The target is a bacterial protein described as a guanine-specific ribonuclease with a cold-shock DNA-binding domain. The sequence used may cover just one domain.

Target sequence: MAPSASSTKSAAADGTCDLSGLPPEADKTVELIQAGGPFPYPRNDGVVFGNYEGRLPKHERGYYHEYTVPTPGSKHRGKRRIVTGGAPQNDPPEYYYTGDHYESFCLIGGM

The site consists mostly of loops, which supply Val47 to Gly50, Tyr52, Glu53, His76 to Lys79, His101 and Tyr102. Glu66 and Arg81 lie on strands. The binder is a 73-residue helical minibinder.

Starting sequence: NFFGGNPMTKKEFKEKLAYLKREAKKLLKEYKKAGYPQEIINETKRALDMLDKASTAEQLRKIFAIVYKLGHY

Here is the predicted structure of the unmutated complex.
Amino acid sequence: MAPSASSTKSAAADGTCDLSGLPPEADKTVELIQAGGPFPYPRNDGVVFGNYEGRLPKHERGYYHEYTVPTPGSKHRGKRRIVTGGAPQNDPPEYYYTGDHYESFCLIGGM
Amino acid sequence: NFFGGNPMTKKEFKEKLAYLKREAKKLLKEYKKAGYPQEIINETKRALDMLDKASTAEQLRKIFAIVYKLGHY
Repeated sequence: MAPSASSTKSAAADGTCDLSGLPPEADKTVELIQAGGPFPYPRNDGVVFGNYEGRLPKHERGYYHEYTVPTPGSKHRGKRRIVTGGAPQNDPPEYYYTGDHYESFCLIGGM
Repeated sequence: NFFGGNPMTKKEFKEKLAYLKREAKKLLKEYKKAGYPQEIINETKRALDMLDKASTAEQLRKIFAIVYKLGHY
């Protein structure tokens, strides 16, 4: 009997995920966050994420910032994002990934 | 802080409702002009329909979150 699908479903699962299991563009986005840019979507990348649906833990406004994870071949920004939590913004304690336009997140775990 | 912490007055409800309708209509116009996927256009139309029927602050808070995400495509 084949093992069931990984407990880490692509971006739709809650809990944690490994950076190595995410699209390779996520790794580049993390690199850019830590470098402080420059970002591919300068008007969108690095802005405050409001968390108005409360899918992430509750914090003050300004705790979360969002960044585009580019989707290859897309003419639009697509649905993939990394949301950082905490300070400093370029070395935050938390990185979350969403592949479904903020409908679900996983916390990118230590590797 | 769009909603704040206090109960919403009738005046605040009307103002915030009008604001959200304007934002959703603006997004719909932009998405149609730019040729966005029909799914996103349909989601925006549904948000406008929900706004037309909204009568409580709780409904308005839910619709705000929807319009907010639509604006981040």

The binder meets the target mainly through helix 3 (Phe64, Ala65, Tyr68, Lys69 and His72), along with Tyr36 and Tyr73 in loops. All structures and effects on binding are computed, not measured. Each candidate is built on and compared with the template, meaning the best design so far.

## Candidate 1

Variant Y36W/F64H/Y68Q/K69Q is predicted to be strongly affinity-lowering. It has no reliable bound pose, so only the template's contacts can guide an explanation. There, binder Tyr36 touches target His76, binder Phe64 and Tyr68 lie against target Tyr52, and binder Lys69 forms salt bridges. Replacing the two helix 3 rings with more polar side chains may undo their packing, but no single substitution can be blamed.

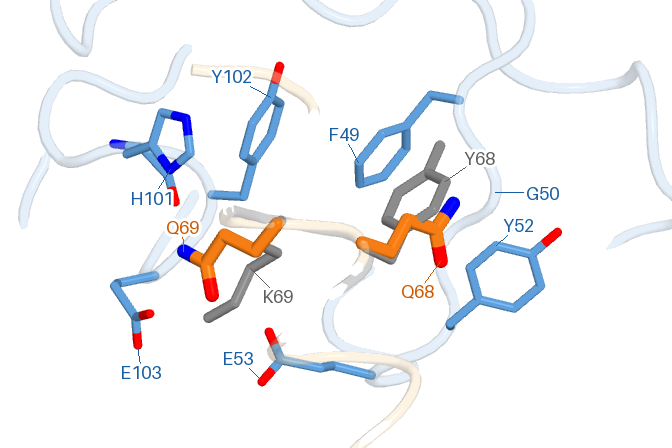
K69Q and Y68Q overlaid on the template's pose near target Phe49, Tyr52 and Glu53, with old side chains gray, new ones orange and target residues blue. Dashes in these pictures mark polar contacts in a single prediction; the text goes by what most predictions agree on, which may be fewer bonds.

## Candidate 2

If the binder undergoes K69V, its complex with the target is expected to form far more readily. Binder Lys69 pairs with target Glu53 and Glu103, but also sits near the like charge of Arg55. Valine gives up both salt bridges, escapes that repulsion and still packs against target Glu53 and Tyr102.

Nearby contacts also appear: binder Ala65 reaches target Tyr52, binder Tyr68 packs against target Gly50, and binder Tyr73 gains a backbone hydrogen bond with target His101. A compact, uncharged side chain seems to let the helix seat better. This candidate becomes the template.

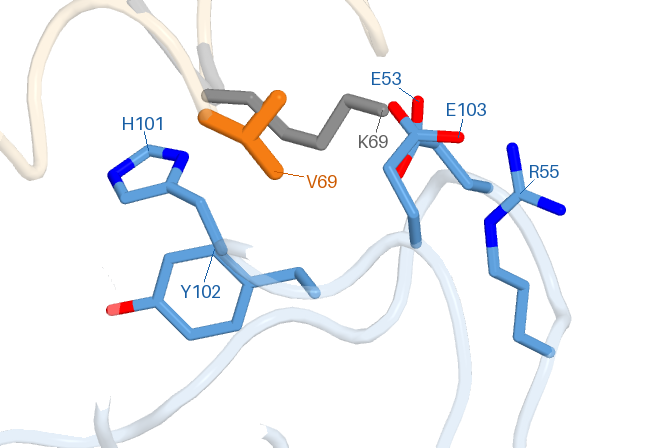
K69V beside target Glu53, Arg55, Tyr102 and Glu103.

## Candidate 3

Predicted affinity for the F64L/A65W/I66K/Y73E variant drops sharply, and no dependable complex emerges. In the template, binder Ile66 only grazes the target, while binder Phe64 and Ala65 lie against target Tyr52 and binder Tyr73 against target Lys79 and His101. Losing two rings, or fitting tryptophan into an alanine's space, could account for the drop.

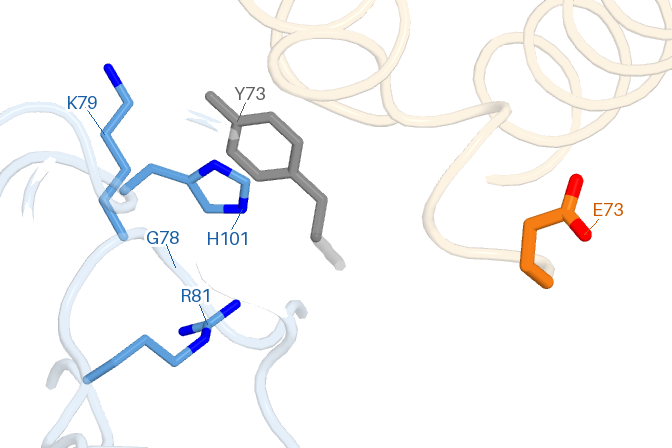
Y73E superposed on the template's pose, with target Lys79, Arg81 and His101.

## Candidate 4

Modelling A65G suggests essentially unchanged binding. The methyl group of binder Ala65 rests on target Tyr52 and Glu53, whereas glycine hardly reaches either. That small contact appears dispensable, and the template keeps alanine.

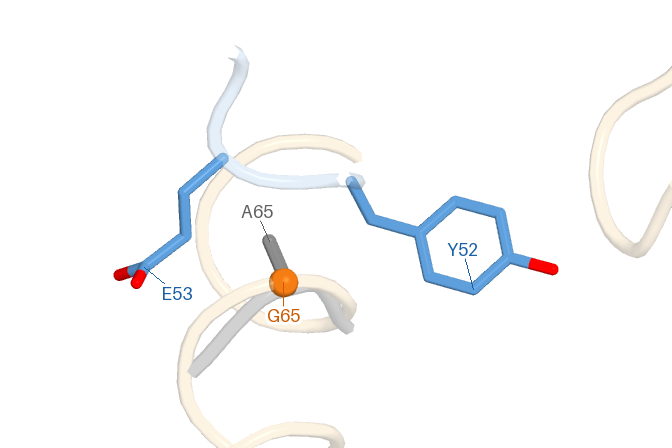
A65G next to target Tyr52 and Glu53.

## Candidate 5

Introducing Y36F, E39Y, L70Q and Y73R into the binder greatly lowers its predicted affinity. No trustworthy pose is found. In the template, binder Tyr36 touches target His76 and binder Leu70 just brushes target His101. Binder Glu39 forms a salt bridge with target Lys79, which binder Tyr73 also packs against. Removing the acid while placing arginine near that lysine could turn attraction into repulsion, though the effects cannot be separated.

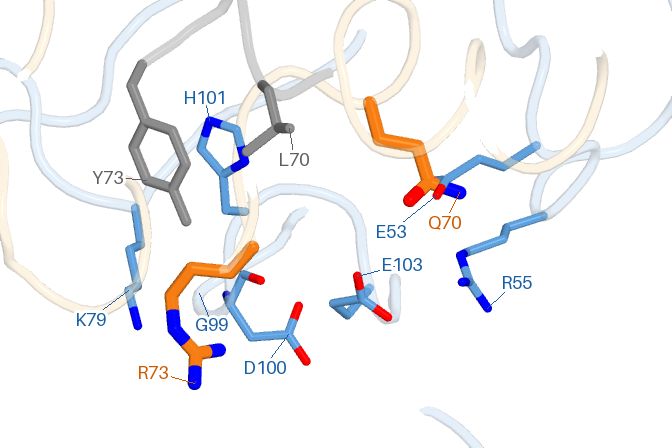
Y73R and L70Q laid over the template's pose, near target Lys79, Asp100 and His101.

## Candidate 6

Variant V69I/H72L is computed to be strongly affinity-lowering, and its placement on the target is uncertain. The side chain of binder His72 hydrogen-bonds to target Glu66, which leucine cannot do. Isoleucine adds bulk where binder Val69 meets target Glu53 and Tyr102. Either an unpartnered acid or crowding might be responsible.

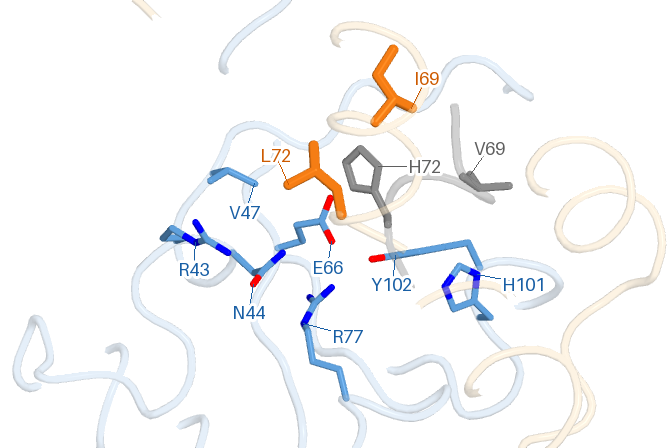
H72L and V69I with target Glu66, Arg77, His101 and Tyr102.

## Candidate 7

If the binder undergoes A65R, V69K, H72R and Y73A, the complex is predicted to form far less readily. The variant lacks a credible pose. It restores the lysine that fares worse than valine at position 69, and removes the ring that packs on target Lys79 and His101. Either could suffice, so the result says little about the two arginines.

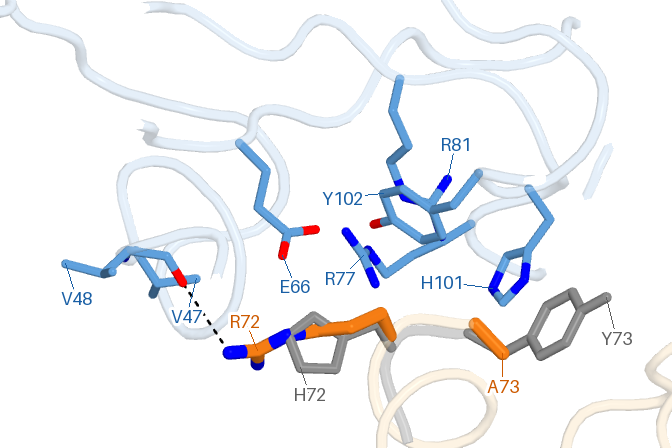
H72R and Y73A near target Glu66, Arg81, His101 and Tyr102.

## Candidate 8

Predicted affinity for the P37G variant falls steeply, with no convincing bound arrangement. Binder Pro37 sits in a loop and packs against target His76. Glycine removes that surface and frees a backbone that proline restrains. The loop's shape may therefore matter as well as the contact, since it also positions the neighbouring Tyr36.

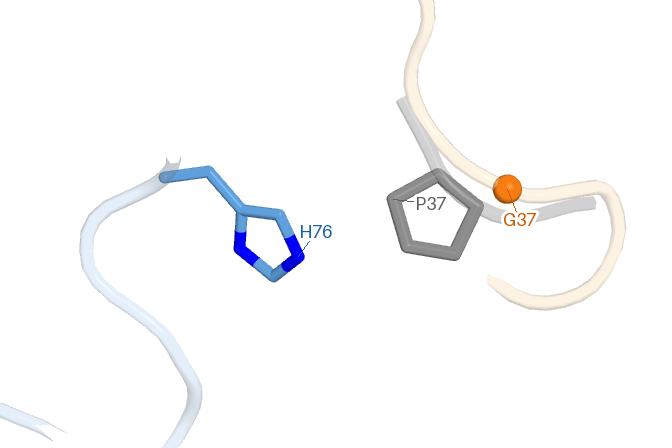
P37G placed on the template's pose beside target His76.

## Candidate 9

Modelling L27Y with H72R suggests better binding to the target. Binder position 27, in helix 1, makes no lasting target contact with either side chain. At position 72, arginine replaces histidine's hydrogen bond to target Glu66 with a salt bridge and added packing. It keeps the contact with target Tyr102 and the backbone hydrogen bonds with Arg77, Arg81 and His101.

A long cationic side chain meeting an acid is the likelier explanation, but an indirect contribution from Tyr27 cannot be excluded. Both substitutions enter the template.

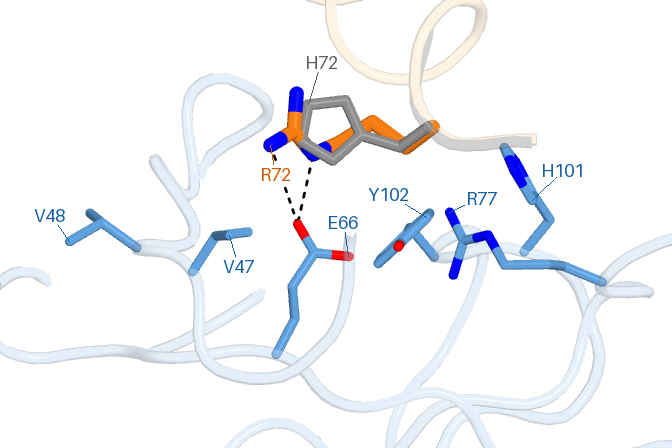
H72R among target Glu66, Arg77, His101 and Tyr102.

## Candidate 10

Introducing F64Q into the binder sharply lowers its modelled affinity. Binder Phe64 packs against target Tyr52, while glutamine holds no consistent contact with the target. Because this substitution stands alone, it is good evidence that the packing matters. A broad nonpolar ring probably covers the tyrosine in a way a flexible amide cannot.

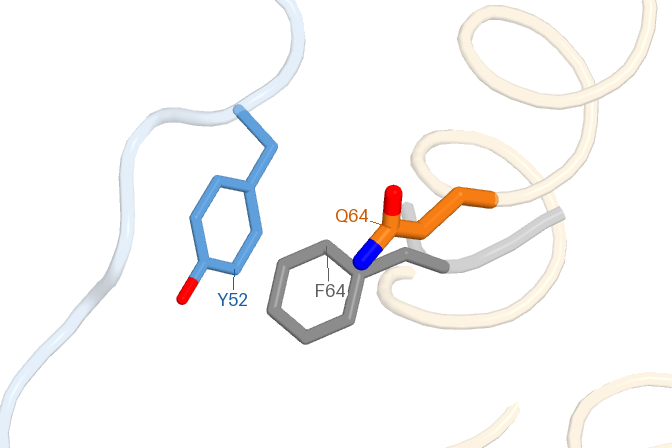
F64Q opposite target Tyr52.

## Candidate 11

Variant R61K is predicted to be affinity-preserving. Binder position 61 lies on helix 3, but neither arginine nor lysine engages the target steadily, and the charge is conserved. The template is unchanged.

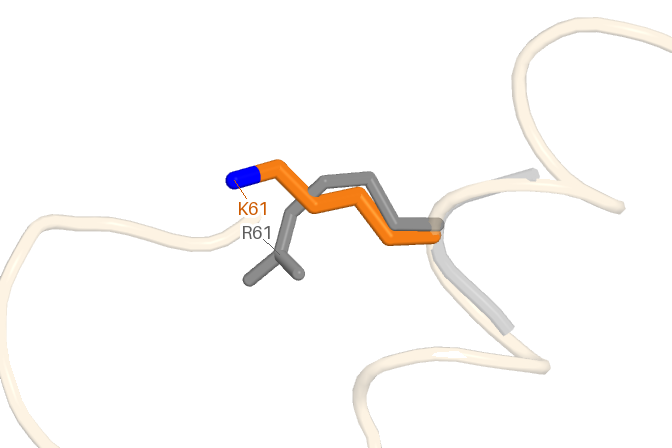
R61K, with no target residue near enough to show.

## Candidate 12

If the binder undergoes A34K, the complex is expected to form about as readily. Binder position 34, in helix 1, has no persistent target contact before or after. The added length and charge apparently find no partner, and the substitution is not kept.

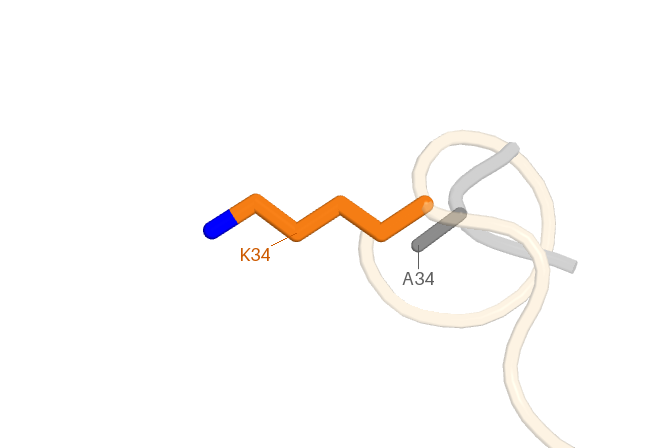
A34K, with no target residue in drawing range.

## Candidate 13

Predicted affinity for the A34L/Y36F/E39Q/R72Y variant goes down markedly, and the pose is unresolved. Binder Ala34 is off the interface, and phenylalanine retains the ring that meets target His76. The other two substitutions remove salt bridges, from binder Glu39 to target Lys79 and from binder Arg72 to target Glu66. Those losses are plausible causes, though neither is tested alone.

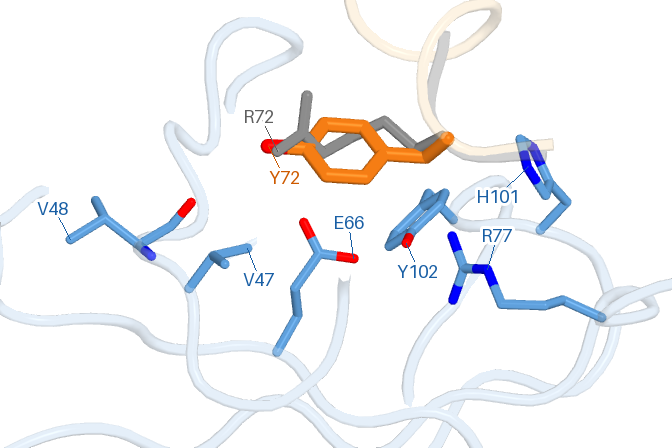
R72Y overlaid on the template's pose, with target Glu66, Arg77, His101 and Tyr102.

## Candidate 14

Modelling N42D, T44A, R61K and A65G together suggests better binding. Binder positions 42 and 44, in helix 2, and position 61 make no regular target contact in either form, and Gly65 loosens the packing on target Tyr52 and Glu53. The contacts do not explain the gain.

R61K and A65G are each about neutral alone, which hints at an indirect effect from helix 2 or from the combination. All four are carried into the template.

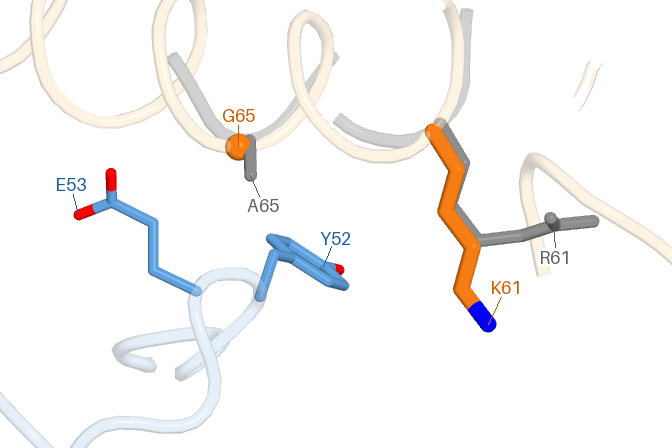
A65G and R61K, shown with target Tyr52 and Glu53.

## Candidate 15

Introducing Y73Q into the binder greatly lowers its predicted affinity. Binder Tyr73, the last residue of the chain, packs against target Lys79 and His101 and makes a backbone hydrogen bond with His101. Glutamine still touches and hydrogen-bonds to His101, and adds a backbone hydrogen bond with target Arg81, but loses Lys79. The new polar contacts seem a poor substitute for an aromatic ring lying along the lysine's side chain.

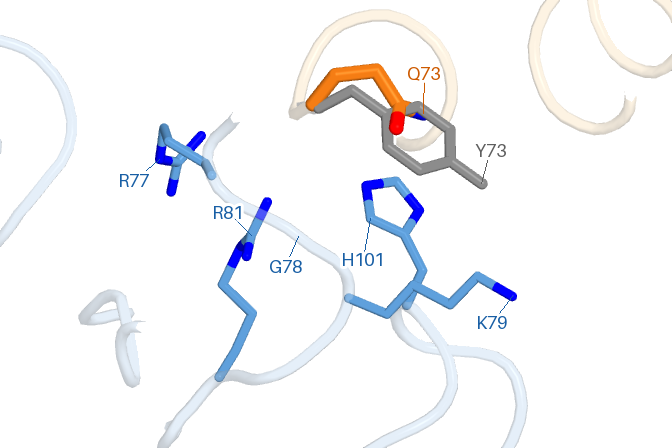
Y73Q among target Lys79, Arg81 and His101.

## Candidate 16

Variant E39Y/F64L/V69M/R72E is computed to be strongly affinity-lowering, with no well-defined pose. Binder Glu72 would face target Glu66, replacing a salt bridge with like charges. The variant also gives up the acid that pairs with target Lys79 and the ring on target Tyr52, and lengthens the side chain beside target Tyr102. Any of these could contribute.

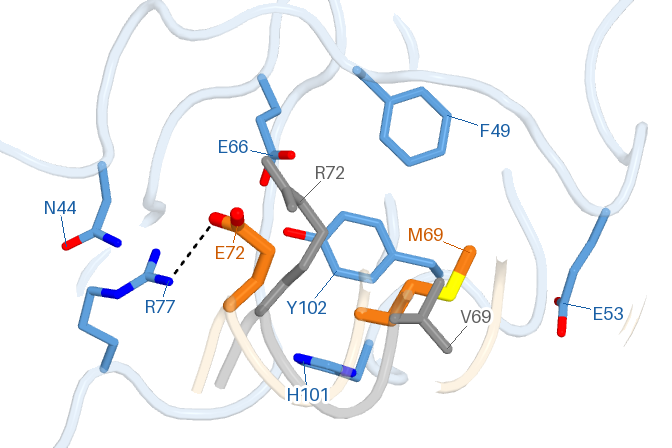
R72E and V69M near target Glu53, Glu66 and Tyr102.

## Candidate 17

If the binder undergoes G65S and Y68E, the complex is predicted to form much less readily. No reliable pose remains. Binder Tyr68 packs across target Phe49, Gly50 and Tyr52 and hydrogen-bonds to the Gly50 backbone, and a charged glutamate is poorly suited to that aromatic patch. Position 65 accepts both alanine and glycine, so Y68E is the likelier cause, although it is not isolated.

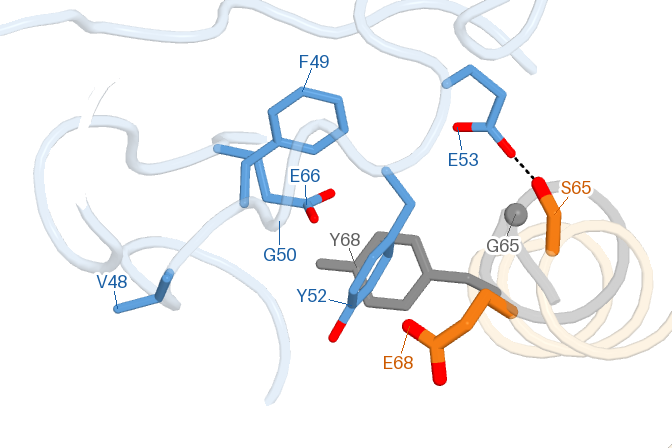
Y68E and G65S beside target Phe49, Gly50, Tyr52 and Glu53.

## What the predictions favor

The best design overall is candidate 14, which carries L27Y, N42D, T44A, R61K, A65G, K69V and H72R. It has a confidently modelled interface and is predicted to bind far better than the starting design.

Final sequence: NFFGGNPMTKKEFKEKLAYLKREAKKYLKEYKKAGYPQEIIDEAKRALDMLDKASTAEQLKKIFGIVYVLGRY

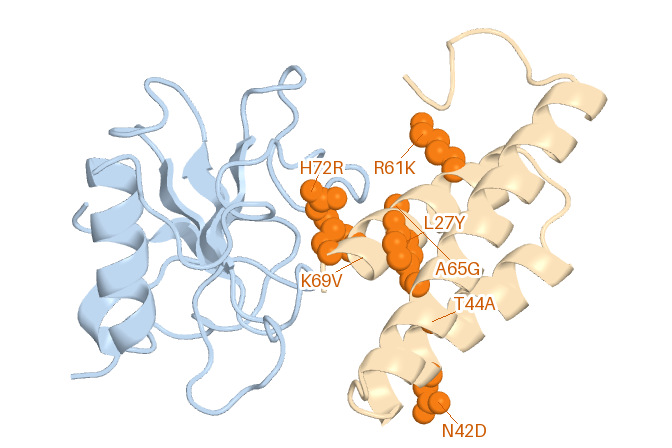
The final complex, with the target pale blue, the binder pale orange and side chains that differ from the start as orange spheres.

The predictions favor aromatic binder residues at three places: Phe64 against target Tyr52, Tyr68 across target Phe49, Gly50 and Tyr52, and Tyr73 against target Lys79 and His101. Single substitutions support positions 64 and 73, while the case for 68 rests on its contacts and on combined changes.

Binder position 69 does best with compact, nonpolar valine against target Glu53 and Tyr102. Position 72 appears to need a polar partner for target Glu66, preferably arginine, with its backbone hydrogen-bonded to target Arg77, Arg81 and His101. Position 65 can be alanine or glycine. Outside helix 3, the predictions favor keeping Pro37 against target His76 and, less certainly, Tyr36 beside it and Glu39 paired with target Lys79.

The changes to avoid are glutamine in place of the rings at binder positions 64 and 73, glycine at 37, and lysine at 69, despite the salt bridges it offers. Polar replacements for Tyr68 and nonpolar or acidic residues at 72 also look unfavorable, though they are seen only alongside other substitutions.